An asparagine in a short loop between two strands stands out at this site, with a glutamate on one side and a glycine and an arginine on the other. It belongs to the target, a DUF4920 domain-containing protein from an Acidobacteriota bacterium, and the binder is a nanobody. Nothing here is measured: both the structures and the binding effects are computed.

Target: MPTRLLLALALALSSLAAEESWTGLLTDAMCARQDQSVHPVSCMIGCAKGGFGLVLENGRFLKFDPAGNEKALAALKATSKEKQVEATVKGSLAGETIAVTALELK

Starting binder: QVQLQESGGGLVQAGGSLRLSCAASERLSSFVSMGWFRQAPGREREFLAQIDLKDGKTYYAESVKDRTTISRDNAKNTVYLEMNNLNADDTGIYFCAAFARSKKGLPGMKPYWGQGTQVTVSS

Predicted complex (target, then binder):
């Protein structure tokens, strides 16, 4: 098989299977733009109605879809961390919202 | 002590344009990013636009991206917001924010906020 054909197939498969990954601070949407060093997990859980998302290294906040909010709430209730919970999130970005397929605390 | 001063607010006619400035008390390069937010009475603060101060990359809320521009002038330590085709839903207090890296070893950003400037869109 010609090498060019194999490269084209690999690129097409990568494109079709492309899922993005983000790492940042997991927090509630209501307080996402506040100093996270003074924002405890108990307050994040208390604000769950507003949803969750990630604060990225560049200061951008990406919200989660409903499935992501459920995963985030479950993870926050299970963690022993008190604040500044880092997470890696997999999914696809639509505007400013991640359609979450996986969420893992660091 | 970081200070952010918004200017350019006031009364604007529907269909008109908004041009706001945010002057920082420090060089823009001391921040990771800066952005614009707004808040109408009784509503949550809404993200509008953000600029990464290292590479100049811009991000916009989907609801306003077709009529909004964020830009910067490093020499003046100033970030700008321009928004066209204003309507009554654009009325609110517009805030400038700057995001600096947290203290060494801590994840996340340290936010700084301006006092906000009122924009009122009349029909």
């Amino acid at each position: 098989m010609p090498t060019r054909l194999l490269l084209a197939l690999a690129l097409a498969l990568s494109s079709l299977a492309a899922e993005e990954s983000w790492t940042g601070l997991l927090t509630d949407a209501m307080c996402a733009r506040q100093d996270q060093s003074v924002h405890p997990v108990s307050c994040m859980i208390g604000c769950a109605k507003g949803g969750f998302g990630l604060v990225l290294e560049n200061g951008r906040f990406l919200k989660f879809d409903p499935a992501g909010n459920e995963k985030a709430l479950a993870a926050l209730k299970a963690t022993s961390k008190e604040k500044q919970v880092e997470a890696t999130v997999k999914g696809s970005l639509a505007g400013e919202t991640i359609a979450v397929t996986a969420l893992e605390l660091k | 002590q970081v200070q952010l001063q918004e200017s350019g607010g006031g009364l604007v006619q529907a269909g008109g344009s908004l041009r706001l400035s945010c002057a920082a008390s420090e060089r823009l390069s001391s921040f990771v990013s800066m952005g614009w937010f707004r808040q109408a009475p009784g509503r949550e603060r809404e993200f509008l636009a953000q600029i990464d101060l290292k590479d100049g990359k811009t991000y916009y809320a989907e609801s306003v991206k077709d009529r909004t521009t964020i830009s910067r002038d490093n020499a003046k330590n100033t970030v700008y917001l321009e928004m066209n085709n204003l309507n009554a839903d654009d009325t609110g207090i517009y805030f400038c924010a700057a995001f600096a890296r947290s203290k060494k070893g801590l994840p996340g950003m340290k936010p700084y906020w301006g006092q906000g400037t009122q924009v009122t869109v009349s029909s």

Numbering is sequential along each chain, without an antibody scheme. That asparagine is the target's Asn58. Binder Ser33 and Gln50 hydrogen-bond to its backbone, and binder Val32 rests against it. Binder Gln50 and Tyr59 lie along target Arg60, framework Phe37 and Trp113 meet target Arg33, and CDR3 stretches between target Leu25 and Asp35. Every substitution is in the binder, and each variant is built on and compared with the running best, initially this sequence.

Honestly, Tyr59Thr + Met109Gln looks like a big step backward in predicted binding. Tyr59 in CDR2 lies against target Arg60, and Met109 in CDR3 against target Glu57. The variant has no reliable docking position, so its contacts are unknown. Losing an aromatic face beside an arginine is a plausible cost, though either substitution could be responsible.

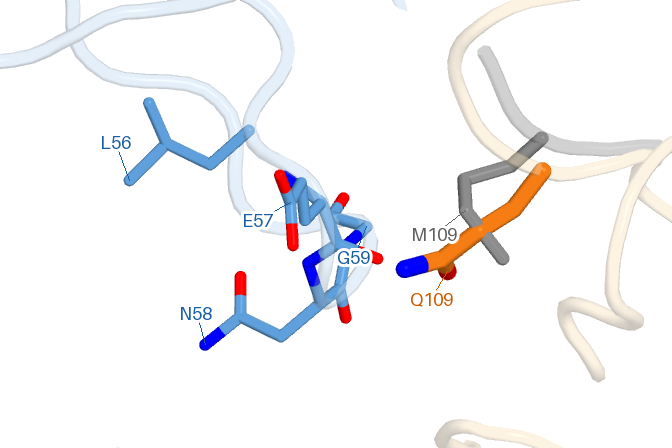
Met109Gln laid onto the earlier pose near target Glu57 and Asn58, with the old side chain gray, the new one orange and target residues blue. Only one of the repeated predictions is pictured each time, with dashes for its possible hydrogen bonds; some don't hold up in repeat predictions, and the text doesn't count them.

Val32Ser + Gly108Arg is expected to lower affinity sharply. Val32 in CDR1 leans on target Asn58, while Gly108 in CDR3 only grazes target Leu25. No convincing complex emerges. Serine offers less nonpolar surface, and a charged arginine may be a poor neighbour for that leucine.

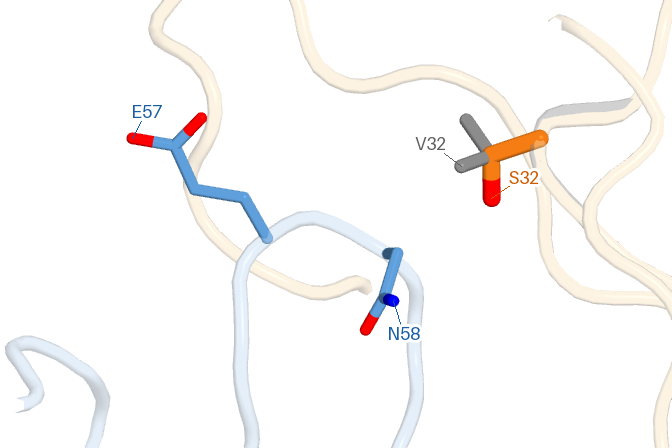
Val32Ser laid onto the earlier pose beside target Glu57 and Asn58.

Here Phe99Asp + Pro111Gln greatly lowers predicted binding. Within CDR3, Phe99 brushes target Arg33, and Pro111 sits against target Gln34 and Asp35. An aspartate might seem a good match for the arginine, but the variant finds no dependable pose. Giving up both rings may loosen the loop.

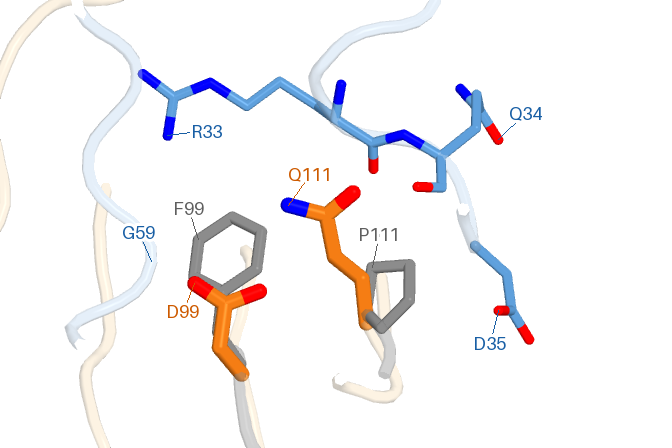
Phe99Asp + Pro111Gln laid onto the earlier pose near target Arg33, Gln34 and Asp35.

The predicted outcome of Ser33Gly + Pro107Leu is a gain in binding. In CDR1, Gly33 gives up serine's hydrogen bond to the target's Asn58 backbone, but binder Asp52 now bonds to Asn58. In CDR3, Leu107 keeps proline's backbone hydrogen bond to target Gln84 and its contact with Glu86, and rests on Gln84 in place of Leu25. Binder Phe47 also reaches target Glu96, and binder Leu106 reaches target Gly24. The interface seems to resettle, with neither substitution isolated as the cause. Both carry forward.

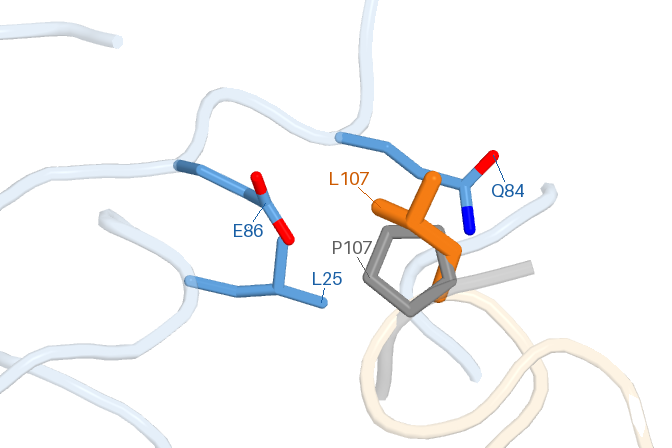
Pro107Leu with target Leu25, Gln84 and Glu86.

The Phe99Leu + Leu107Ile variant, modelled with the target, is seemingly a much weaker binder. Binder Phe99 lies on target Gly59 in the running best, but Leu99 lands on target Met30 and Cys31. Ile107 leaves target Gln84 and Glu86 for Val38. The binder docks differently altogether, which suggests that staying hydrophobic is not enough and shape matters too.

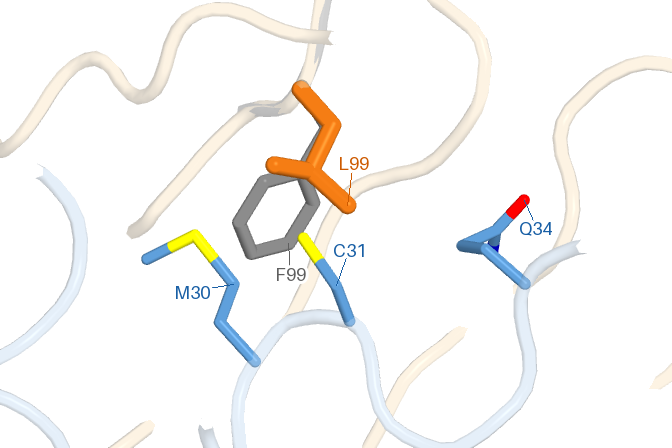
Phe99Leu near target Met30, Cys31 and Gln34, with the old binder laid onto the new pose.

The Phe99Leu + Pro111Arg variant is compared with the running best, and its predicted binding is judged far worse. The rings against target Gly59 and against target Gln34 and Asp35 both go, and no trustworthy pose remains. Arg111 could in principle pair with that aspartate, but nothing supports such a bridge.

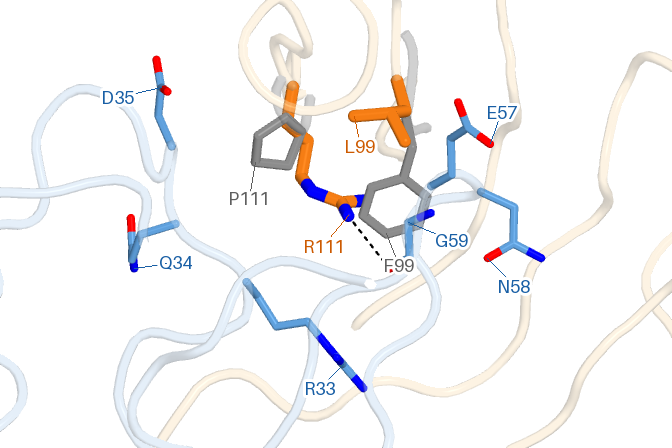
Phe99Leu + Pro111Arg with target Arg33, Gln34, Asp35 and Gly59.

Gln50Arg + Tyr59Phe looks like a major step backward in the model. Binder Gln50 hydrogen-bonds to the target's Asn58 backbone and, with Tyr59, flanks target Arg60. The variant cannot be placed reliably. Putting one arginine beside another is my main suspect, although the missing tyrosine hydroxyl may count too.

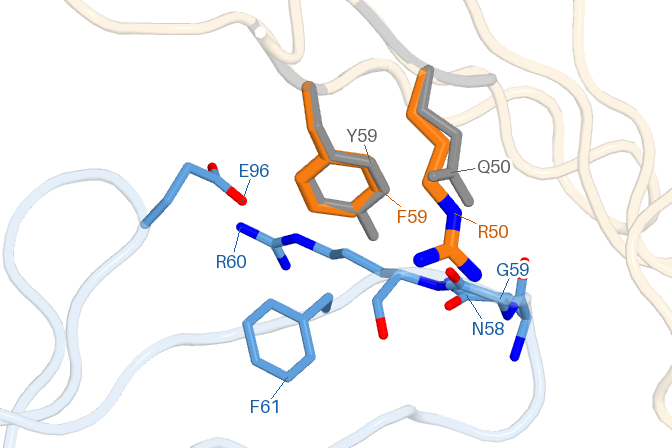
Gln50Arg + Tyr59Phe laid onto the earlier pose near target Asn58 and Arg60.

Phe99Tyr + Pro111Thr is expected to lower affinity. Tyr99 still covers target Gly59, but Thr111 lets go of target Gln34 and Asp35 and only skims Arg33. Binder Leu107 also loses target Glu86, and binder Met109 loses target Gly59. Keeping an aromatic ring may help preserve docking, even as CDR3's fit thins out.

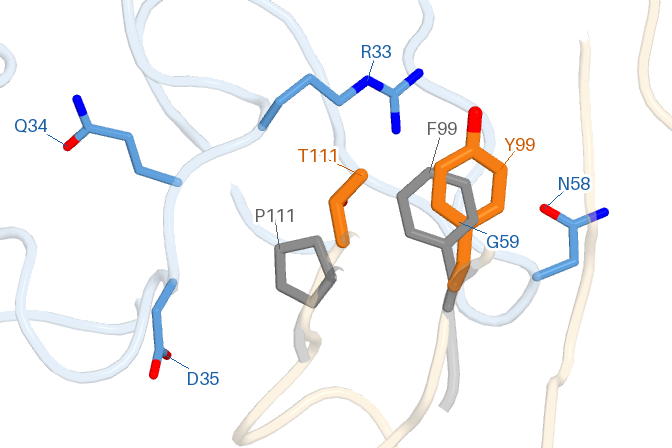
Phe99Tyr + Pro111Thr with target Arg33, Gln34, Asp35 and Gly59.

Here Met109Leu + Pro111Thr raises predicted binding. Leu109 sits on target Gly59 as methionine does, and Thr111 again only skims target Arg33. Binder Arg101 now lies against target Glu57 and hydrogen-bonds to its backbone, and binder Leu106 adds target Thr23. Binder Leu107 loses its bond to target Gln84 and its contact with Glu86. Since Thr111 appears in both this variant and the previous one, its partner makes the difference: Phe99 with Leu109 fares better than Tyr99 with Met109. Both substitutions carry forward.

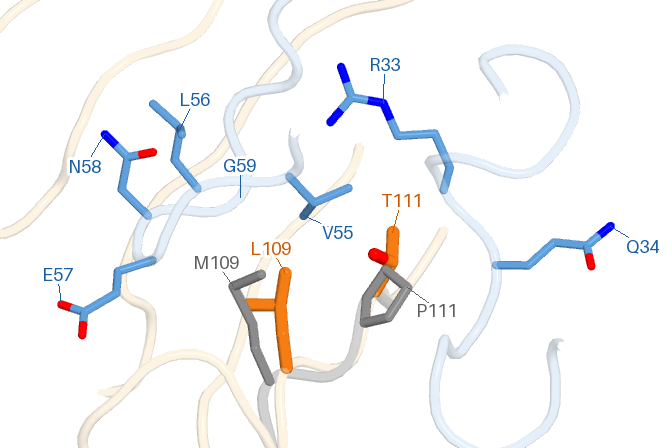
Met109Leu + Pro111Thr with target Arg33, Gln34, Glu57 and Gly59.

The computed outcome of Phe99Gln + Leu107Ile is a heavy loss of binding. Binder Phe99 covers target Gly59, binder Leu107 now touches target Leu25 and Gln84, and replacing them leaves no credible complex. A glycine exposes flat backbone, which probably suits a ring better than a flexible amide. Isoleucine, branching close to the backbone, may also strain the loop.

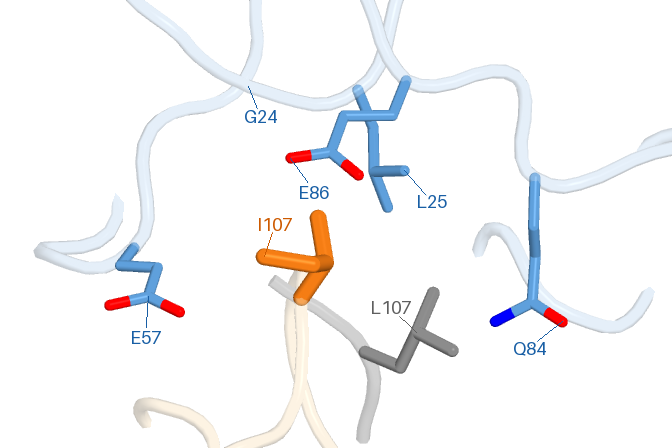
Leu107Ile with target Gly24, Leu25, Glu57, Gln84 and Glu86.

Modelled in complex, Leu106Lys + Gly108Leu is seemingly a stronger binder. Leu106 covers target Thr23, Gly24, Leu25, Glu57 and Glu86, whereas Lys106 makes no lasting contact. However, binder Leu107 leaves target Gln84 and takes over most of that patch. Leu108, replacing a glycine with no stable partner, settles against target Leu25, Gln36, Ser37 and Gln84. In effect, the leucine pair moves one position along CDR3.

Binder Arg101 also trades its earlier contacts with target Glu57 for a salt bridge to it, binder Lys104 bridges to target Asp35, and binder Phe99 gains target Arg33. Nonpolar cover around the target's Leu25, with paired charges nearby, plausibly explains the gain. Both substitutions carry forward.

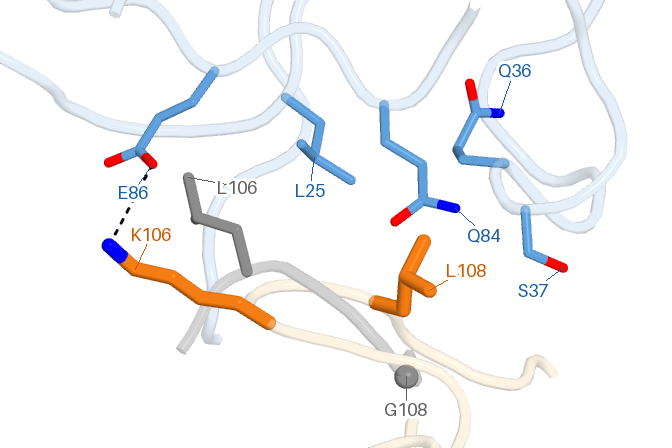
Leu106Lys + Gly108Leu near target Leu25, Gln36, Ser37 and Gln84, with the old binder laid onto the new pose.

Asp52Trp + Tyr59Phe is set against the running best, and its predicted binding is judged much worse. In CDR2, Asp52 hydrogen-bonds to target Asn58 and Tyr59 rests on target Arg60. No well-defined pose results. Tryptophan is far bulkier and cannot accept a hydrogen bond as aspartate does, but Tyr59Phe now features in two losses and could contribute.

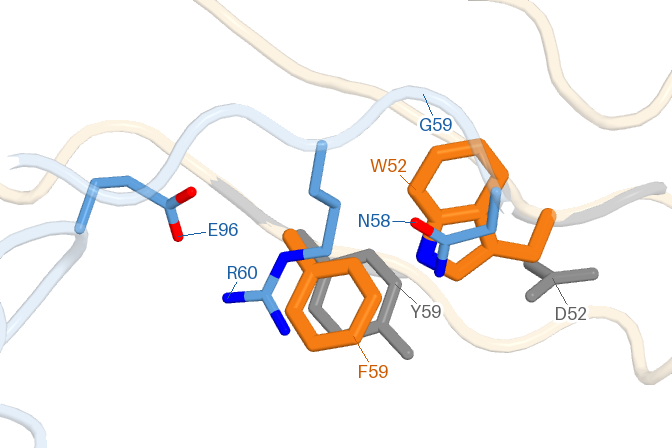
Asp52Trp + Tyr59Phe laid onto the earlier pose near target Asn58 and Arg60.

Honestly, Arg101Val + Leu107Pro looks like a serious setback for predicted binding. Val101 cannot form the salt bridge to target Glu57 and hardly reaches it. Pro107 merely grazes target Leu25, Gln84 and Glu86, in place of leucine's broad contact. The bridge from binder Lys104 to target Asp35 goes too, as does binder Leu108's contact with target Gln36. Binder Leu109 moves closer to target Val55 and Gly59, apparently too little compensation.

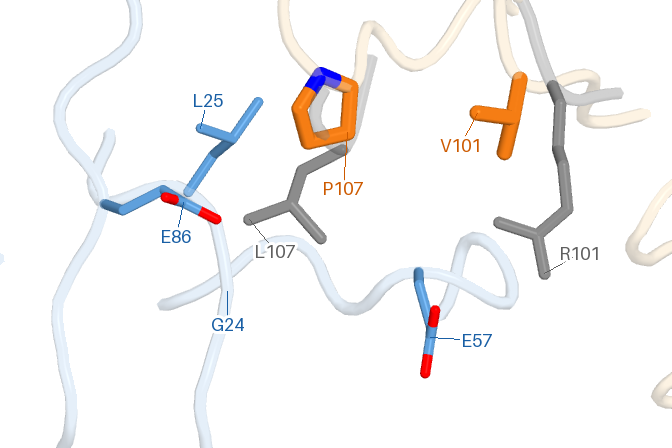
Arg101Val + Leu107Pro with target Gly24, Leu25, Glu57 and Glu86.

Val32Ser + Leu108His is expected to weaken affinity greatly. Ser32 shifts from target Asn58 to Glu57, bonding to its backbone. His108 hydrogen-bonds to target Gln84 but abandons Leu25, Gln36 and Ser37. Binder Lys110 replaces Lys104 opposite target Asp35, and binder Phe99 swaps target Arg33 for Asn58. The new hydrogen bonds seem not to repay the lost nonpolar contact.

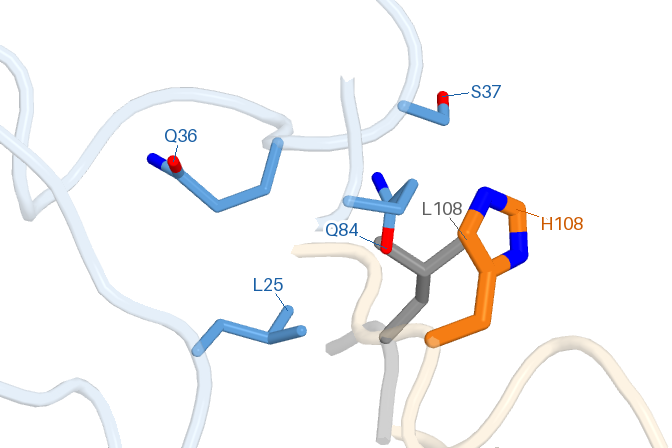
Leu108His with target Leu25, Gln36, Ser37 and Gln84.

Here Leu108Phe + Leu109Phe lowers modelled binding. Phe108 keeps leucine's partners, and Phe109 presses on target Val55, Leu56, Glu57 and Gly59, which Leu109 only brushes. Binder Lys104 gains a hydrogen bond to target Ser37, and binder Lys106 reaches target Glu57. But binder Arg101's salt bridge to Glu57 gives way to a backbone hydrogen bond, binder Asp52 loses target Asn58, and binder Phe99 loses target Gly59. The added bulk may displace more useful interactions.

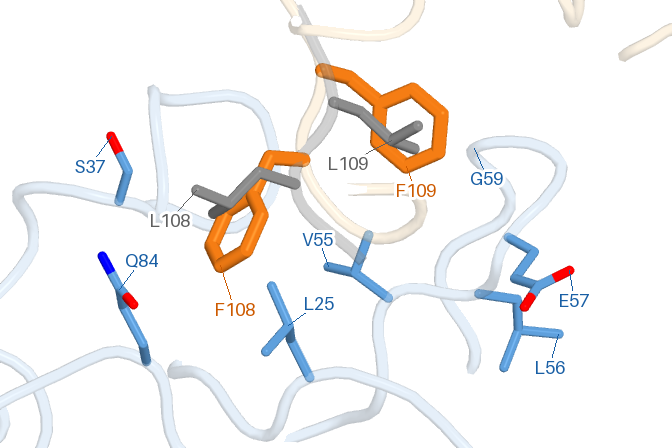
Leu108Phe + Leu109Phe with target Leu25, Val55, Glu57, Gly59 and Gln84.

The predicted outcome of Tyr59Lys + Leu107Tyr is a large loss of binding. Binder Tyr59 lies against target Arg60, and binder Leu107 against target Gly24, Leu25, Glu57 and Glu86. The variant's docking is too uncertain to read. Lysine may repel the arginine, and tyrosine may be too large for leucine's place.

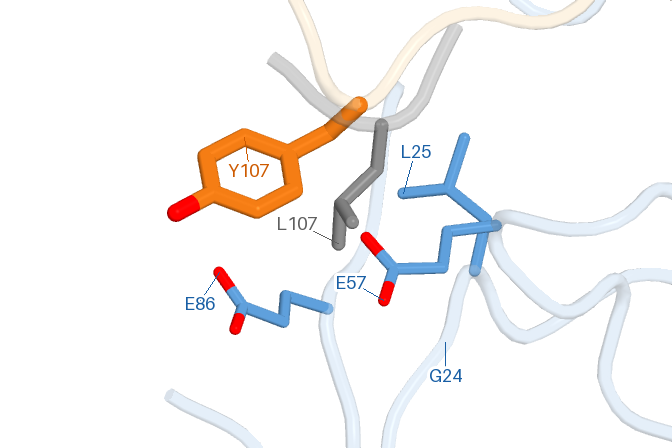
Leu107Tyr laid onto the earlier pose near target Gly24, Leu25, Glu57 and Glu86.

The Leu108Phe + Leu109Gln variant, modelled with the target, appears to be a far weaker binder. Phe108 retains only target Gln84, and Gln109 rests on target Val55. Binder Phe99 loses target Arg33, and the bridge from binder Lys104 to target Asp35 breaks. Phe108 keeps its full reach when paired with Phe109, so the polar neighbour probably unsettles this stretch.

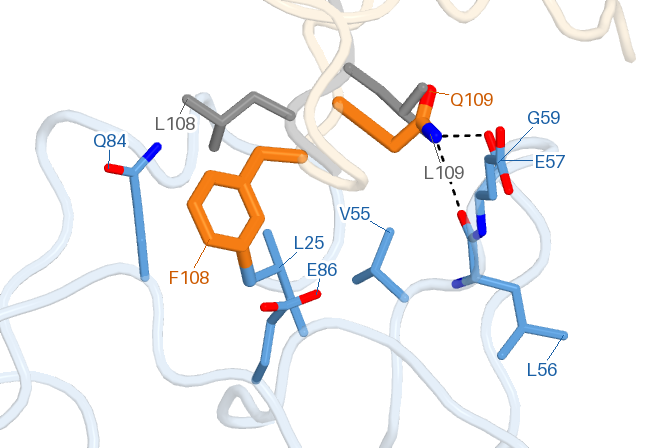
Leu108Phe + Leu109Gln with target Leu25, Val55, Gly59 and Gln84.

The overall best is therefore Ser33Gly + Leu106Lys + Pro107Leu + Gly108Leu + Met109Leu + Pro111Thr. It is predicted to bind far better than the starting design, with a confidently modelled interface.

Final binder: QVQLQESGGGLVQAGGSLRLSCAASERLSSFVGMGWFRQAPGREREFLAQIDLKDGKTYYAESVKDRTTISRDNAKNTVYLEMNNLNADDTGIYFCAAFARSKKGKLLLKTYWGQGTQVTVSS

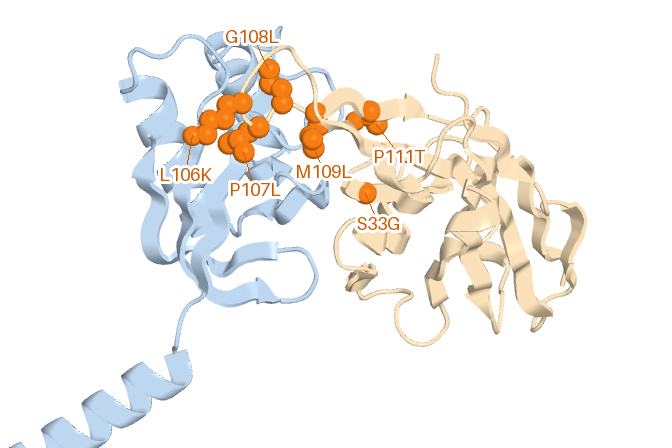
The whole final complex, with the target pale blue, the binder pale orange and side chains that differ from the start as orange spheres.

So what does this target want? Every substitution is tested in a pair, so single-position preferences are inferences. Around the target's Leu25, the predictions favor adjacent leucines at binder 107 and 108, with another leucine at 109 making lighter contact. They favor phenylalanine at binder 99, against target Arg33 and Gly59, and positive side chains at binder 101 and 104, opposite target Glu57 and Asp35.

At the target's Asn58, they favor hydrogen-bonding partners at binder Gln50 and Asp52, with the small nonpolar Val32 alongside. Aromatic residues complete the interface: binder Tyr59 on target Arg60, binder Phe37 and Trp113 on target Arg33, and binder Phe47 on target Glu96.

The predictions argue against positive charges facing the target's Arg60, replacing binder Phe99, polar side chains at binder 32, 108 or 109, and extra bulk at binder 52 or 107 to 109. Even isoleucine at 107 appears only in losing variants. Above all, they favor a CDR3 that covers the target's Leu25 while keeping the neighbouring salt bridges and hydrogen bonds in place.